# Side-chain replacements in an antibody Fv against ZapA

The target is cell division protein ZapA from Nitrospirota.

Target sequence: MGRAEITILGHRYKVKGDYPPEHIEELAQYVNQKIQEVYEKMPNITPLKAVVIASLNIANEMKKTRRDFDSIIKDLRIIEDKTDSFIKLFD

Starting Fv, numbered sequentially along each chain: VH: QVQLQQPGAELVKPGASVKLSCKASGYNFGYYFMNWVKQRPGQGLEWIGNIYPLYVLINYNERFKSKATLTVDTSSSTAYMQLSSLTSDDSAVYYCARLLTPRPYAAYWGQGTLVTVSA VL: EIVMTQAAPSVPVTPGESVSISCRSSKSLTDDDGDTYLYWFLQRPGQSPQLLIYRGSNRQSGVPDRFSGSGSGTAFTLRISRVEAEDVGVYYCLQDYNQLLTFGAGTKLELK

Backbone model:
């Protein structure tokens, strides 16, 4: 069980989870990067709205990654089927 | 490597204002509070306030709230402190510092700007 | 405001001796998890301050092990064993319990 102190939008948080402290810190860095990207596009946005948009961007990235993974698995199954058919041509 | 660059000295007249600068490099300026600290000759350290540059969150020591104004320019990674209505009591070295960020805990100080208020 | 008190403005010491520097806070700096938001800085003559001890008792990288911090709640001590000439300067405690930082007034370490 890991425990880390992280800073987001200038506020300290003590975060505890089933991951090493280094992983928790990596997640915090990623979240801070996503919030920074919002501020680069919308410099005057409120912190609450910035976090909401960053959260939506993270969720969208996650859903795209899942779709891409499912597509890769489908392609690998197609390659496996074609490879099996090819091998059978040579028995 | 983290560096905080401050001009060495400012000579100003009583009643005027001065704007002190602190140029940061070697880290993401927006993610860390920039602190300002006053030290009169032969005296101790006094925390003036800090500013979080990403969205301009400012905390002031109440004793300095009417004297100091903190701002940032994120495009140049520069923090500023304006001191108003200067008197001889404002003659001091003023440091900028990035203090006490966890993992690793570290403190980075500028070399300080000597402000001299004299007629 | 959390007031930080260093009762001794100076402490004379003979090289090789040990010395303790005290700091007290007007409110507890130790939270429910036992973390203590107290720091010690050394400012040598003509230099910017440098961090010695963080979170009550942890030595900063590069700080000799003859420096040690102790205490919790409202009372804190910096101990320096076998004082050397390079240890001369002013020692400040600092709290950052709540984003409003406060320094103690400082304790000057002087060689006899």
């Amino acid at each position: 069980m890991g425990r880390a102190e992280i800073t987001i939008l200038g506020h300290r948080y003590k975060v505890k989870g089933d991951y090493p402290p280094e992983h928790i810190e990596e997640l915090a860095q990623y979240v801070n990067q996503k919030i920074q990207e919002v501020y680069e596009k919308m410099p005057n946005i409120t912190p609450l709205k910035a976090v909401v948009i960053a959260s939506l961007n993270i969720a969208n990235e996650m859903k795209k990654t899942r779709r891409d993974f499912d597509s890769i698995i489908k392609d690998l199954r197609i390659i496996e089927d074609k490879t099996d058919s090819f091998i059978k041509l040579f028995d | 490597q983290v560096q905080l660059q401050q001009p060495g000295a400012e000579l100003v007249k009583p009643g005027a204002s001065v704007k002190l600068s602190c140029k940061a490099s070697g880290y993401n300026f927006g993610y860390y509070f920039m602190n300002w600290v006053k030290q009169r000759p032969g005296q101790g350290l006094e925390w003036i306030g800090n500013i979080y540059p990403l969205y301009v969150l400012i905390n002031y020591n109440e004793r300095f709230k009417s004297k100091a104004t903190l701002t940032v320019d994120t495009s140049s990674s520069t923090a500023y402190m304006q001191l108003s209505s200067l008197t001889s009591d404002d003659s001091a070295v003023y440091y900028c510092a990035r203090l006490l960020t966890p993992r690793p805990y570290a403190a980075y100080w500028g070399q300080g700007t000597l402000v001299t208020v004299s007629a | 405001e959390i007031v930080m008190t260093q009762a001794a403005p100076s402490v004379p010491v003979t090289p090789g001796e040990s010395v303790s520097i005290s700091c007290r806070s007007s409110k507890s700096l130790t939270d429910d998890d036992g973390d203590t938001y107290l720091y010690w800085f050394l400012q040598r003559p003509g230099q910017s301050p440098q961090l010695l001890i963080y979170r009550g008792s942890n030595r900063q990288s590069g700080v000799p092990d003859r420096f040690s911090g102790s205490g919790s709640g409202t009372a804190f001590t910096l101990r320096i064993s076998r004082v050397e000439a390079e240890d001369v300067g002013v020692y400040y405690c600092l709290q950052d319990y709540n984003q409003l930082l406060t320094f103690g007034a400082g304790t000057k370490l002087e060689l006899k």

Every structure and binding outcome described here is a computed prediction, and none has been measured.

## 1. Heavy-chain Y55D

Carrying Y55D in CDR-H2, the Fv is predicted to bind more strongly than the starting design, and it becomes the incumbent. Tyr55 lies against target Leu9, Tyr39 and Pro47 and hydrogen-bonds to the Leu9 backbone, whereas Asp55 keeps only the packing with Leu9. Nearby, heavy-chain Tyr52 now reaches target Thr7, and heavy-chain Leu54 reaches target Leu9 and Ile35. Removing the bulky ring may let the rest of the loop settle closer.

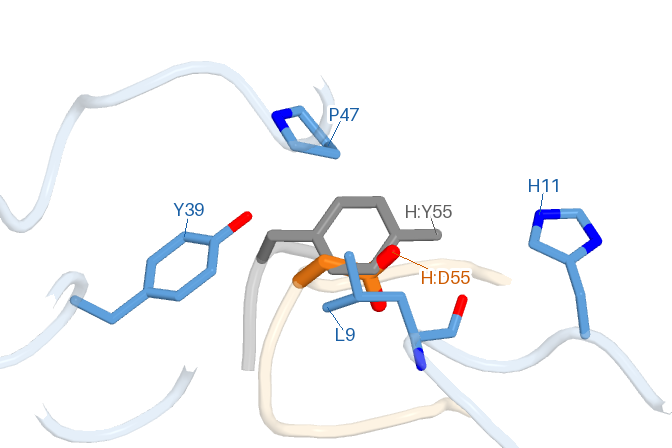
Heavy-chain Y55D, with the old side chain in gray, the new one in orange, and target Leu9, His11, Tyr39 and Pro47 in blue. Here and below, any dashes link polar atoms that lie close in one sampled model; only those that persist from model to model count as bonds in the text.

## 2. Heavy-chain L54N

The predicted affinity conferred by L54N in CDR-H2 trails far behind that of the incumbent. Leu54 sits among target Leu9, Ile35, Gln36 and Tyr39, a largely nonpolar patch where a loop meets a helix. The variant cannot be placed reliably, so its contacts are unknown. Asparagine is similar in size but polar, which suggests that the patch needs a hydrophobic partner.

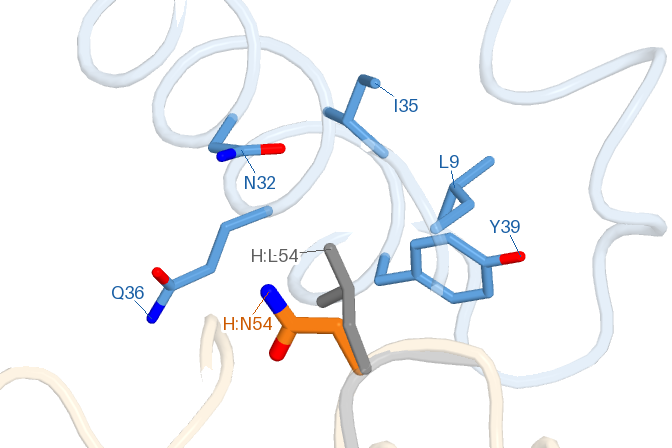
Heavy-chain L54N, overlaid on the earlier design's pose, with target Leu9, Ile35, Gln36 and Tyr39.

## 3. Heavy-chain P102K

The sequence containing P102K in CDR-H3 is modelled to bind about as tightly as the incumbent, which stays in place. Pro102 only grazes target Glu5 and Glu25, while lysine rests against Glu5 and forms a salt bridge with Glu25. The cost of ordering and desolvating a long, charged side chain may cancel the benefit.

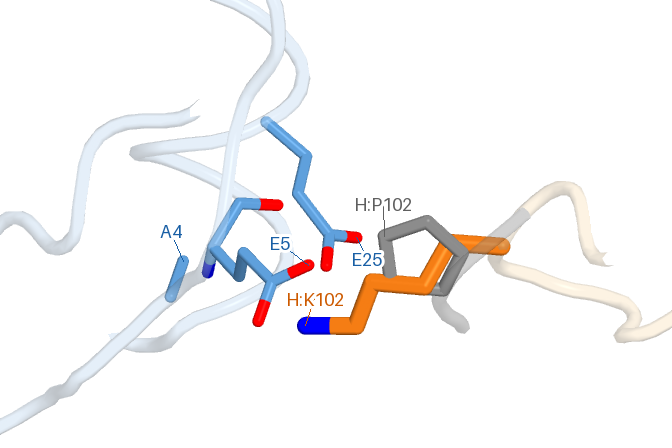
Heavy-chain P102K beside target Ala4, Glu5 and Glu25.

## 4. Light-chain D33F

With D33F installed in CDR-L1, the Fv is expected to be an inferior binder to the incumbent. The salt bridge from Asp33 to target Lys14 gives way to simple packing, and light-chain Arg55 now lies near that same positively charged lysine. The ring apparently cannot make up for the lost negative charge.

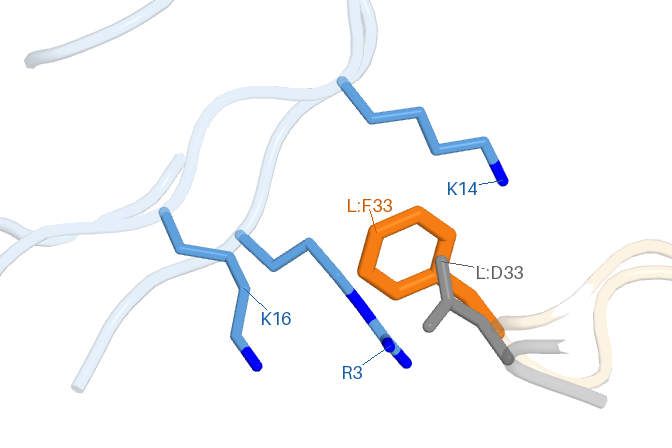
Light-chain D33F with target Arg3, Lys14 and Lys16.

## 5. Heavy-chain N28L

In the prediction, N28L in CDR-H1 seems to hurt binding and is set aside. Asn28 has no consistent partner in the incumbent, whereas leucine leans on target Gln29. The added contact does not explain the decline, although leucine may be poorly suited to such polar surroundings.

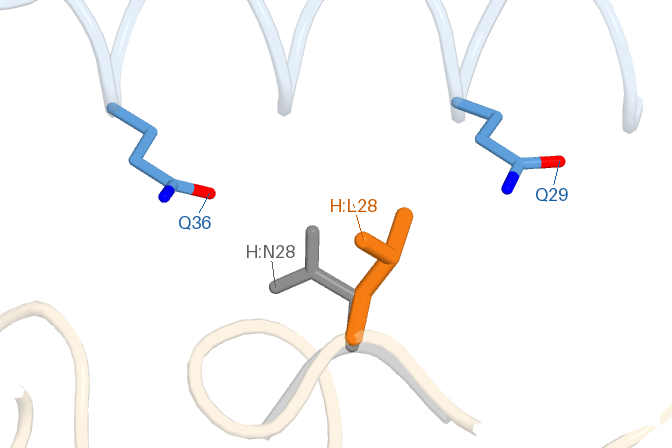
Heavy-chain N28L near target Gln29 and Gln36.

## 6. Heavy-chain P102Q

The P102Q replacement in CDR-H3 enhances predicted affinity, making Y55D+P102Q the incumbent. Proline's glancing contacts with target Glu5 and Glu25 are exchanged for a faint one with Thr7. Elsewhere, heavy-chain Leu57 gains contact with target His11, and light-chain Tyr37 trades its hydrogen bond to target Lys14 for packing and hydrogen bonding with Glu5. The benefit may therefore be indirect. Removing proline seems insufficient by itself, since lysine gives no gain here.

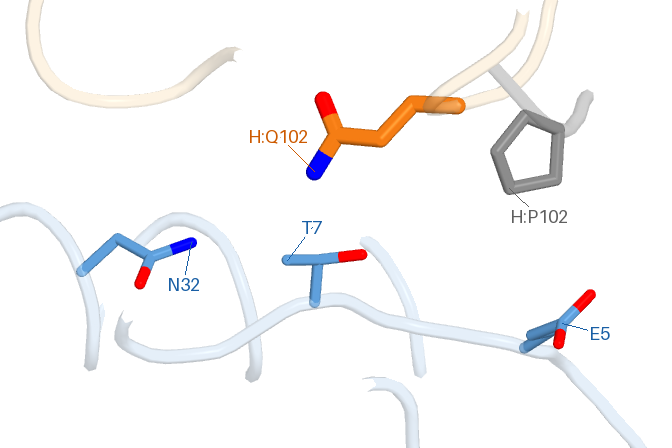
Heavy-chain P102Q with target Glu5, Thr7 and Asn32.

## 7. Heavy-chain F33W

Carrying F33W in CDR-H1, the Fv is predicted to bind much like the incumbent, so Phe33 stays. Both rings cover target Gly10, and tryptophan adds a hydrogen bond to its backbone. Heavy-chain Tyr32 also gains a hydrogen bond to target Gln29. However, heavy-chain Asn28 loses the one it makes to target Gln36 in the incumbent, and light-chain Gln99 stops packing against target Arg12. These changes plausibly balance.

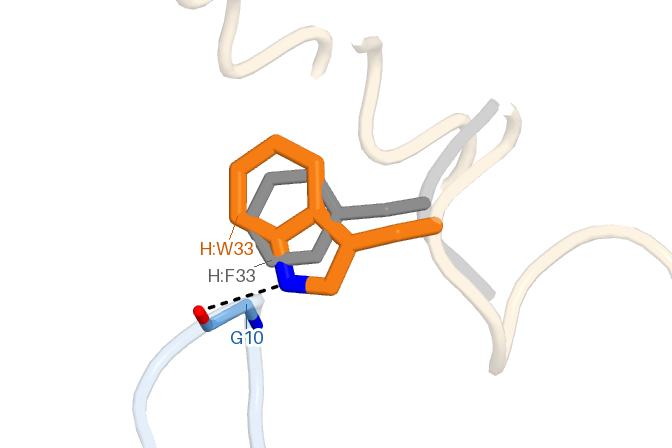
Heavy-chain F33W beside target Gly10.

## 8. Heavy-chain F33H

The computed affinity conferred by F33H roughly equals that of the incumbent, and the replacement is not kept. Histidine lies against target Gly10 as phenylalanine does. Glycine leaves its backbone accessible, and any of the flat rings tried here appears able to cover it.

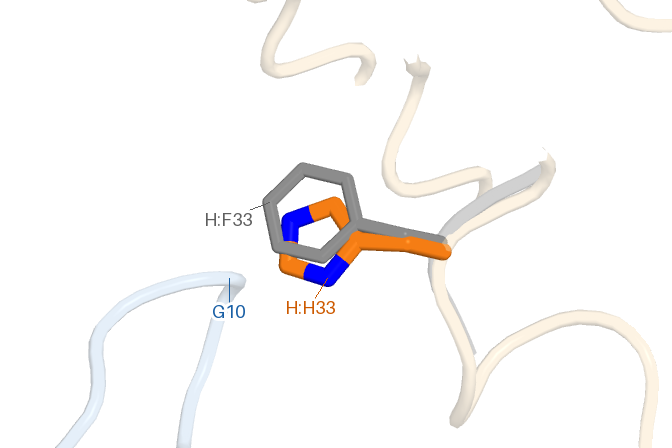
Heavy-chain F33H beside target Gly10.

## 9. Heavy-chain D55T

The sequence containing D55T in CDR-H2 is predicted to bind more loosely than the incumbent. Threonine retains aspartate's contact with target Leu9, but heavy-chain Leu54 and Leu57 lose their packing with target Leu9 and His11, respectively. Heavy-chain Tyr31 also loses a hydrogen bond to target Gln36. Small size alone therefore seems inadequate, and aspartate may position the surrounding loop better.

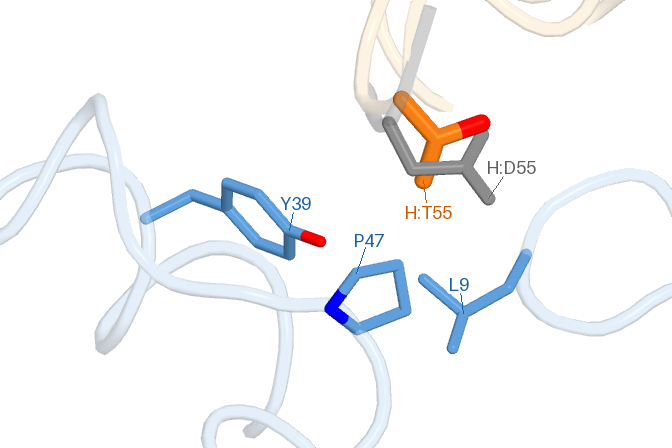
Heavy-chain D55T with target Leu9, Tyr39 and Pro47.

## 10. Heavy-chain L57T

With L57T installed in CDR-H2, the Fv is expected to be a far poorer binder than the incumbent. Leu57 rests on target Gly10 and His11, while threonine merely brushes Leu9. Light-chain Gln99 also loses its hydrogen bond to the target Gly10 backbone. The shorter, more polar side chain probably leaves this target loop poorly covered.

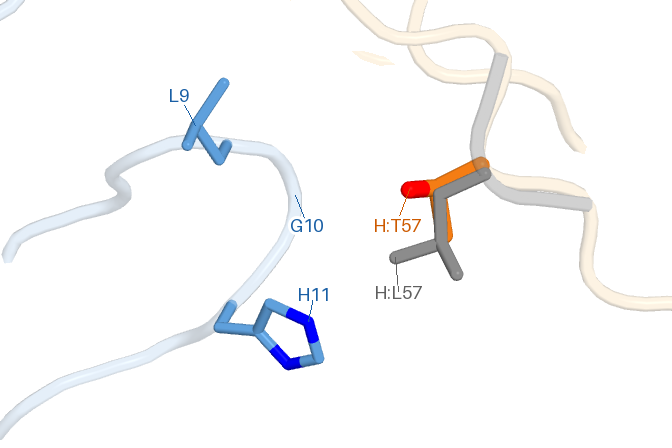
Heavy-chain L57T near target Leu9, Gly10 and His11.

## 11. Heavy-chain Y52R

As modelled, Y52R in CDR-H2 seems to hurt binding severely and is dropped. Tyr52 spans target Thr7, Leu9 and Gly10, whereas arginine engages only Thr7, through packing and a hydrogen bond to its backbone. The Fv shifts on the target: heavy-chain Tyr31 moves from target Asn32 to Gln29, and heavy-chain Asn28 loses its bond to target Gln36. A flexible, charged side chain appears to be a poor substitute for the broad ring.

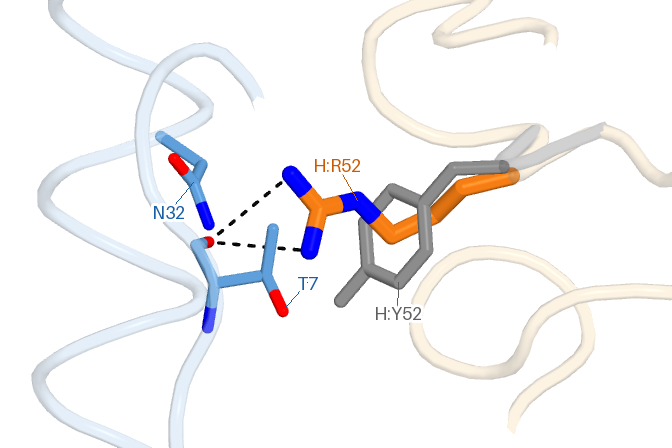
Heavy-chain Y52R, with the old binder overlaid on the new pose, near target Thr7 and Asn32.

## 12. Heavy-chain Y31L

The Y31L replacement in CDR-H1 enhances computed affinity, and Y31L+Y55D+P102Q becomes the incumbent. Leucine preserves the packing against target Asn32 and Gln36 but gives up tyrosine's hydrogen bonds to Gln36 and the Gln33 backbone. The contacts alone do not explain the gain. Those bonds may be worth little in competition with water, and leucine may fit the helix more easily.

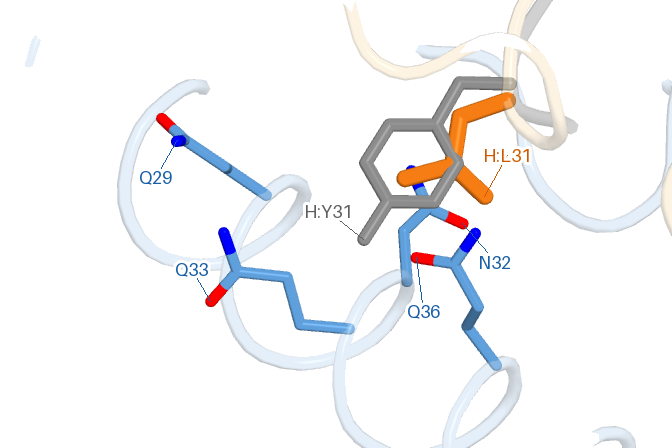
Heavy-chain Y31L with target Gln29, Asn32, Gln33 and Gln36.

## 13. Light-chain Y37D

Carrying Y37D in CDR-L1, the Fv is predicted to be a much weaker binder than the incumbent. Tyr37 lies against target Glu5 and hydrogen-bonds to it. Aspartate instead puts a negative charge beside that glutamate, probably adding repulsion to the loss of contact. The salt bridge from heavy-chain Arg103 to target Glu22 also disappears.

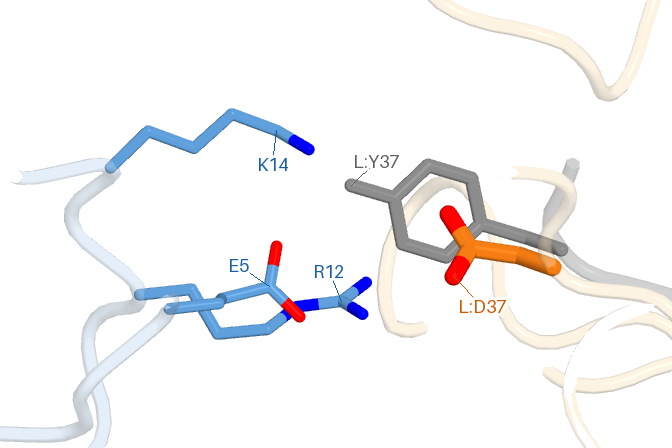
Light-chain Y37D near target Glu5, Arg12 and Lys14.

## 14. Light-chain Y37L

The predicted affinity conferred by Y37L trails that of the incumbent. Leucine loses tyrosine's hold on target Glu5 and finds no stable partner. Salt bridges also break between light-chain Asp33 and target Lys16, and between light-chain Asp35 and target Arg3 and Lys14. The penalty is milder than with aspartate, consistent with losing the Glu5 contact without adding repulsion.

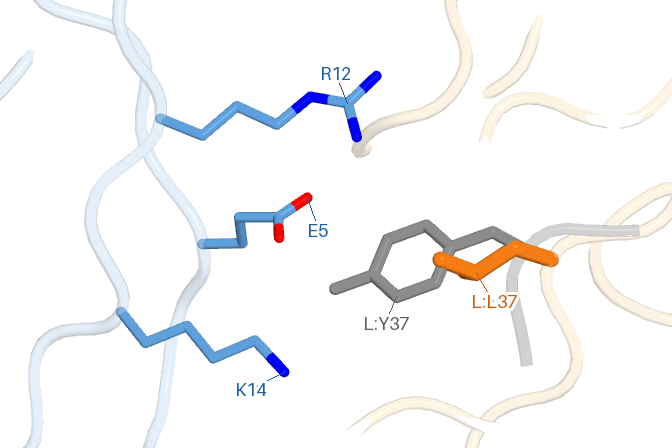
Light-chain Y37L near target Glu5, Arg12 and Lys14.

## 15. Heavy-chain Y52R

The sequence containing Y52R, now alongside heavy-chain Leu31, is modelled to bind far more loosely than the incumbent. Tyr52 again covers target Thr7, Leu9 and Gly10, but the variant has no dependable placement from which to read contacts. Together with step 11, this suggests that the ring helps seat the Fv.

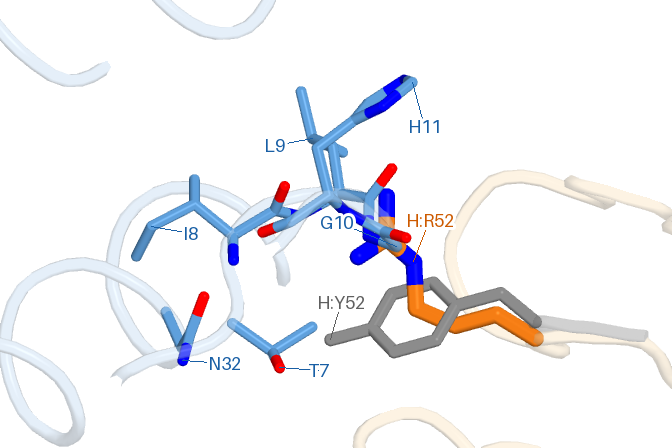
Heavy-chain Y52R, overlaid on the earlier design's pose, with target Thr7 through His11 and Asn32.

## 16. Heavy-chain N28I

With N28I installed in CDR-H1, the Fv is expected to be a markedly inferior binder, and the incumbent stands. Asn28 hydrogen-bonds to target Gln36, while isoleucine rests on Gln33. Heavy-chain Leu31 also loses contact with target Gln36, and heavy-chain Arg103 loses its salt bridge to target Glu22. As in step 5, a nonpolar side chain seems ill-suited to this spot on the glutamine-rich helix.

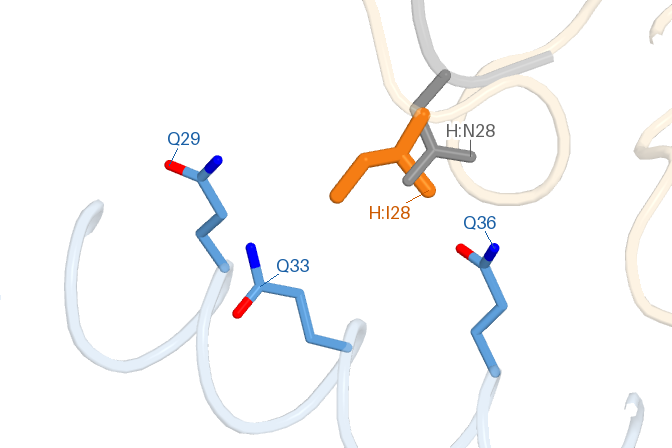
Heavy-chain N28I with target Gln29, Gln33 and Gln36.

## Final design

The best design carries heavy-chain Y31L+Y55D+P102Q and is predicted to bind far better than the starting Fv, with a confidently modelled interface.

Final sequence: VH: QVQLQQPGAELVKPGASVKLSCKASGYNFGLYFMNWVKQRPGQGLEWIGNIYPLDVLINYNERFKSKATLTVDTSSSTAYMQLSSLTSDDSAVYYCARLLTQRPYAAYWGQGTLVTVSA VL: EIVMTQAAPSVPVTPGESVSISCRSSKSLTDDDGDTYLYWFLQRPGQSPQLLIYRGSNRQSGVPDRFSGSGSGTAFTLRISRVEAEDVGVYYCLQDYNQLLTFGAGTKLELK

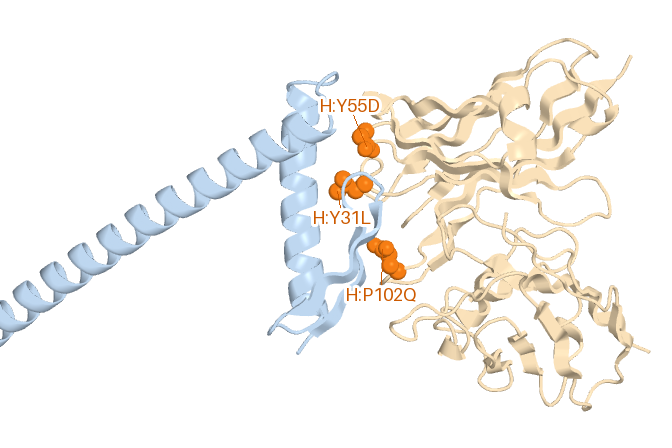
The final complex, with the target in pale blue, the binder in pale orange and the side chains that differ from the start as orange spheres.

## What the target wants from a binder

Around the target's Leu9–Gly10 loop and the adjoining helix, the predictions favor close packing from the heavy chain: aromatic Tyr52, hydrophobic Leu54 and Leu57, and a flat ring at position 33. They prefer aspartate to tyrosine or threonine at heavy-chain 55. Along the helix they favor heavy-chain Leu31 and polar Asn28. At heavy-chain 102 they favor glutamine, which in the final model touches target Ile6 and hydrogen-bonds to Thr7.

The favored design also matches the target's charges. Light-chain Asp31, Asp33 and Asp35 face the patch formed by target Arg3, Lys14 and Lys16, while light-chain Tyr37 and Arg55 engage target Glu5. Light-chain Asp96 pairs with target Arg12, and heavy-chain Arg103 with target Glu22 and Glu25. Of these, only Asp33 and Tyr37 are tested by replacement.

The predictions argue against small polar side chains at heavy-chain 54 and 57, arginine at 52 and aliphatic side chains at 28. In the light chain, they disfavor trading the charge of Asp33 for a ring, or replacing Tyr37 with leucine or, especially, aspartate.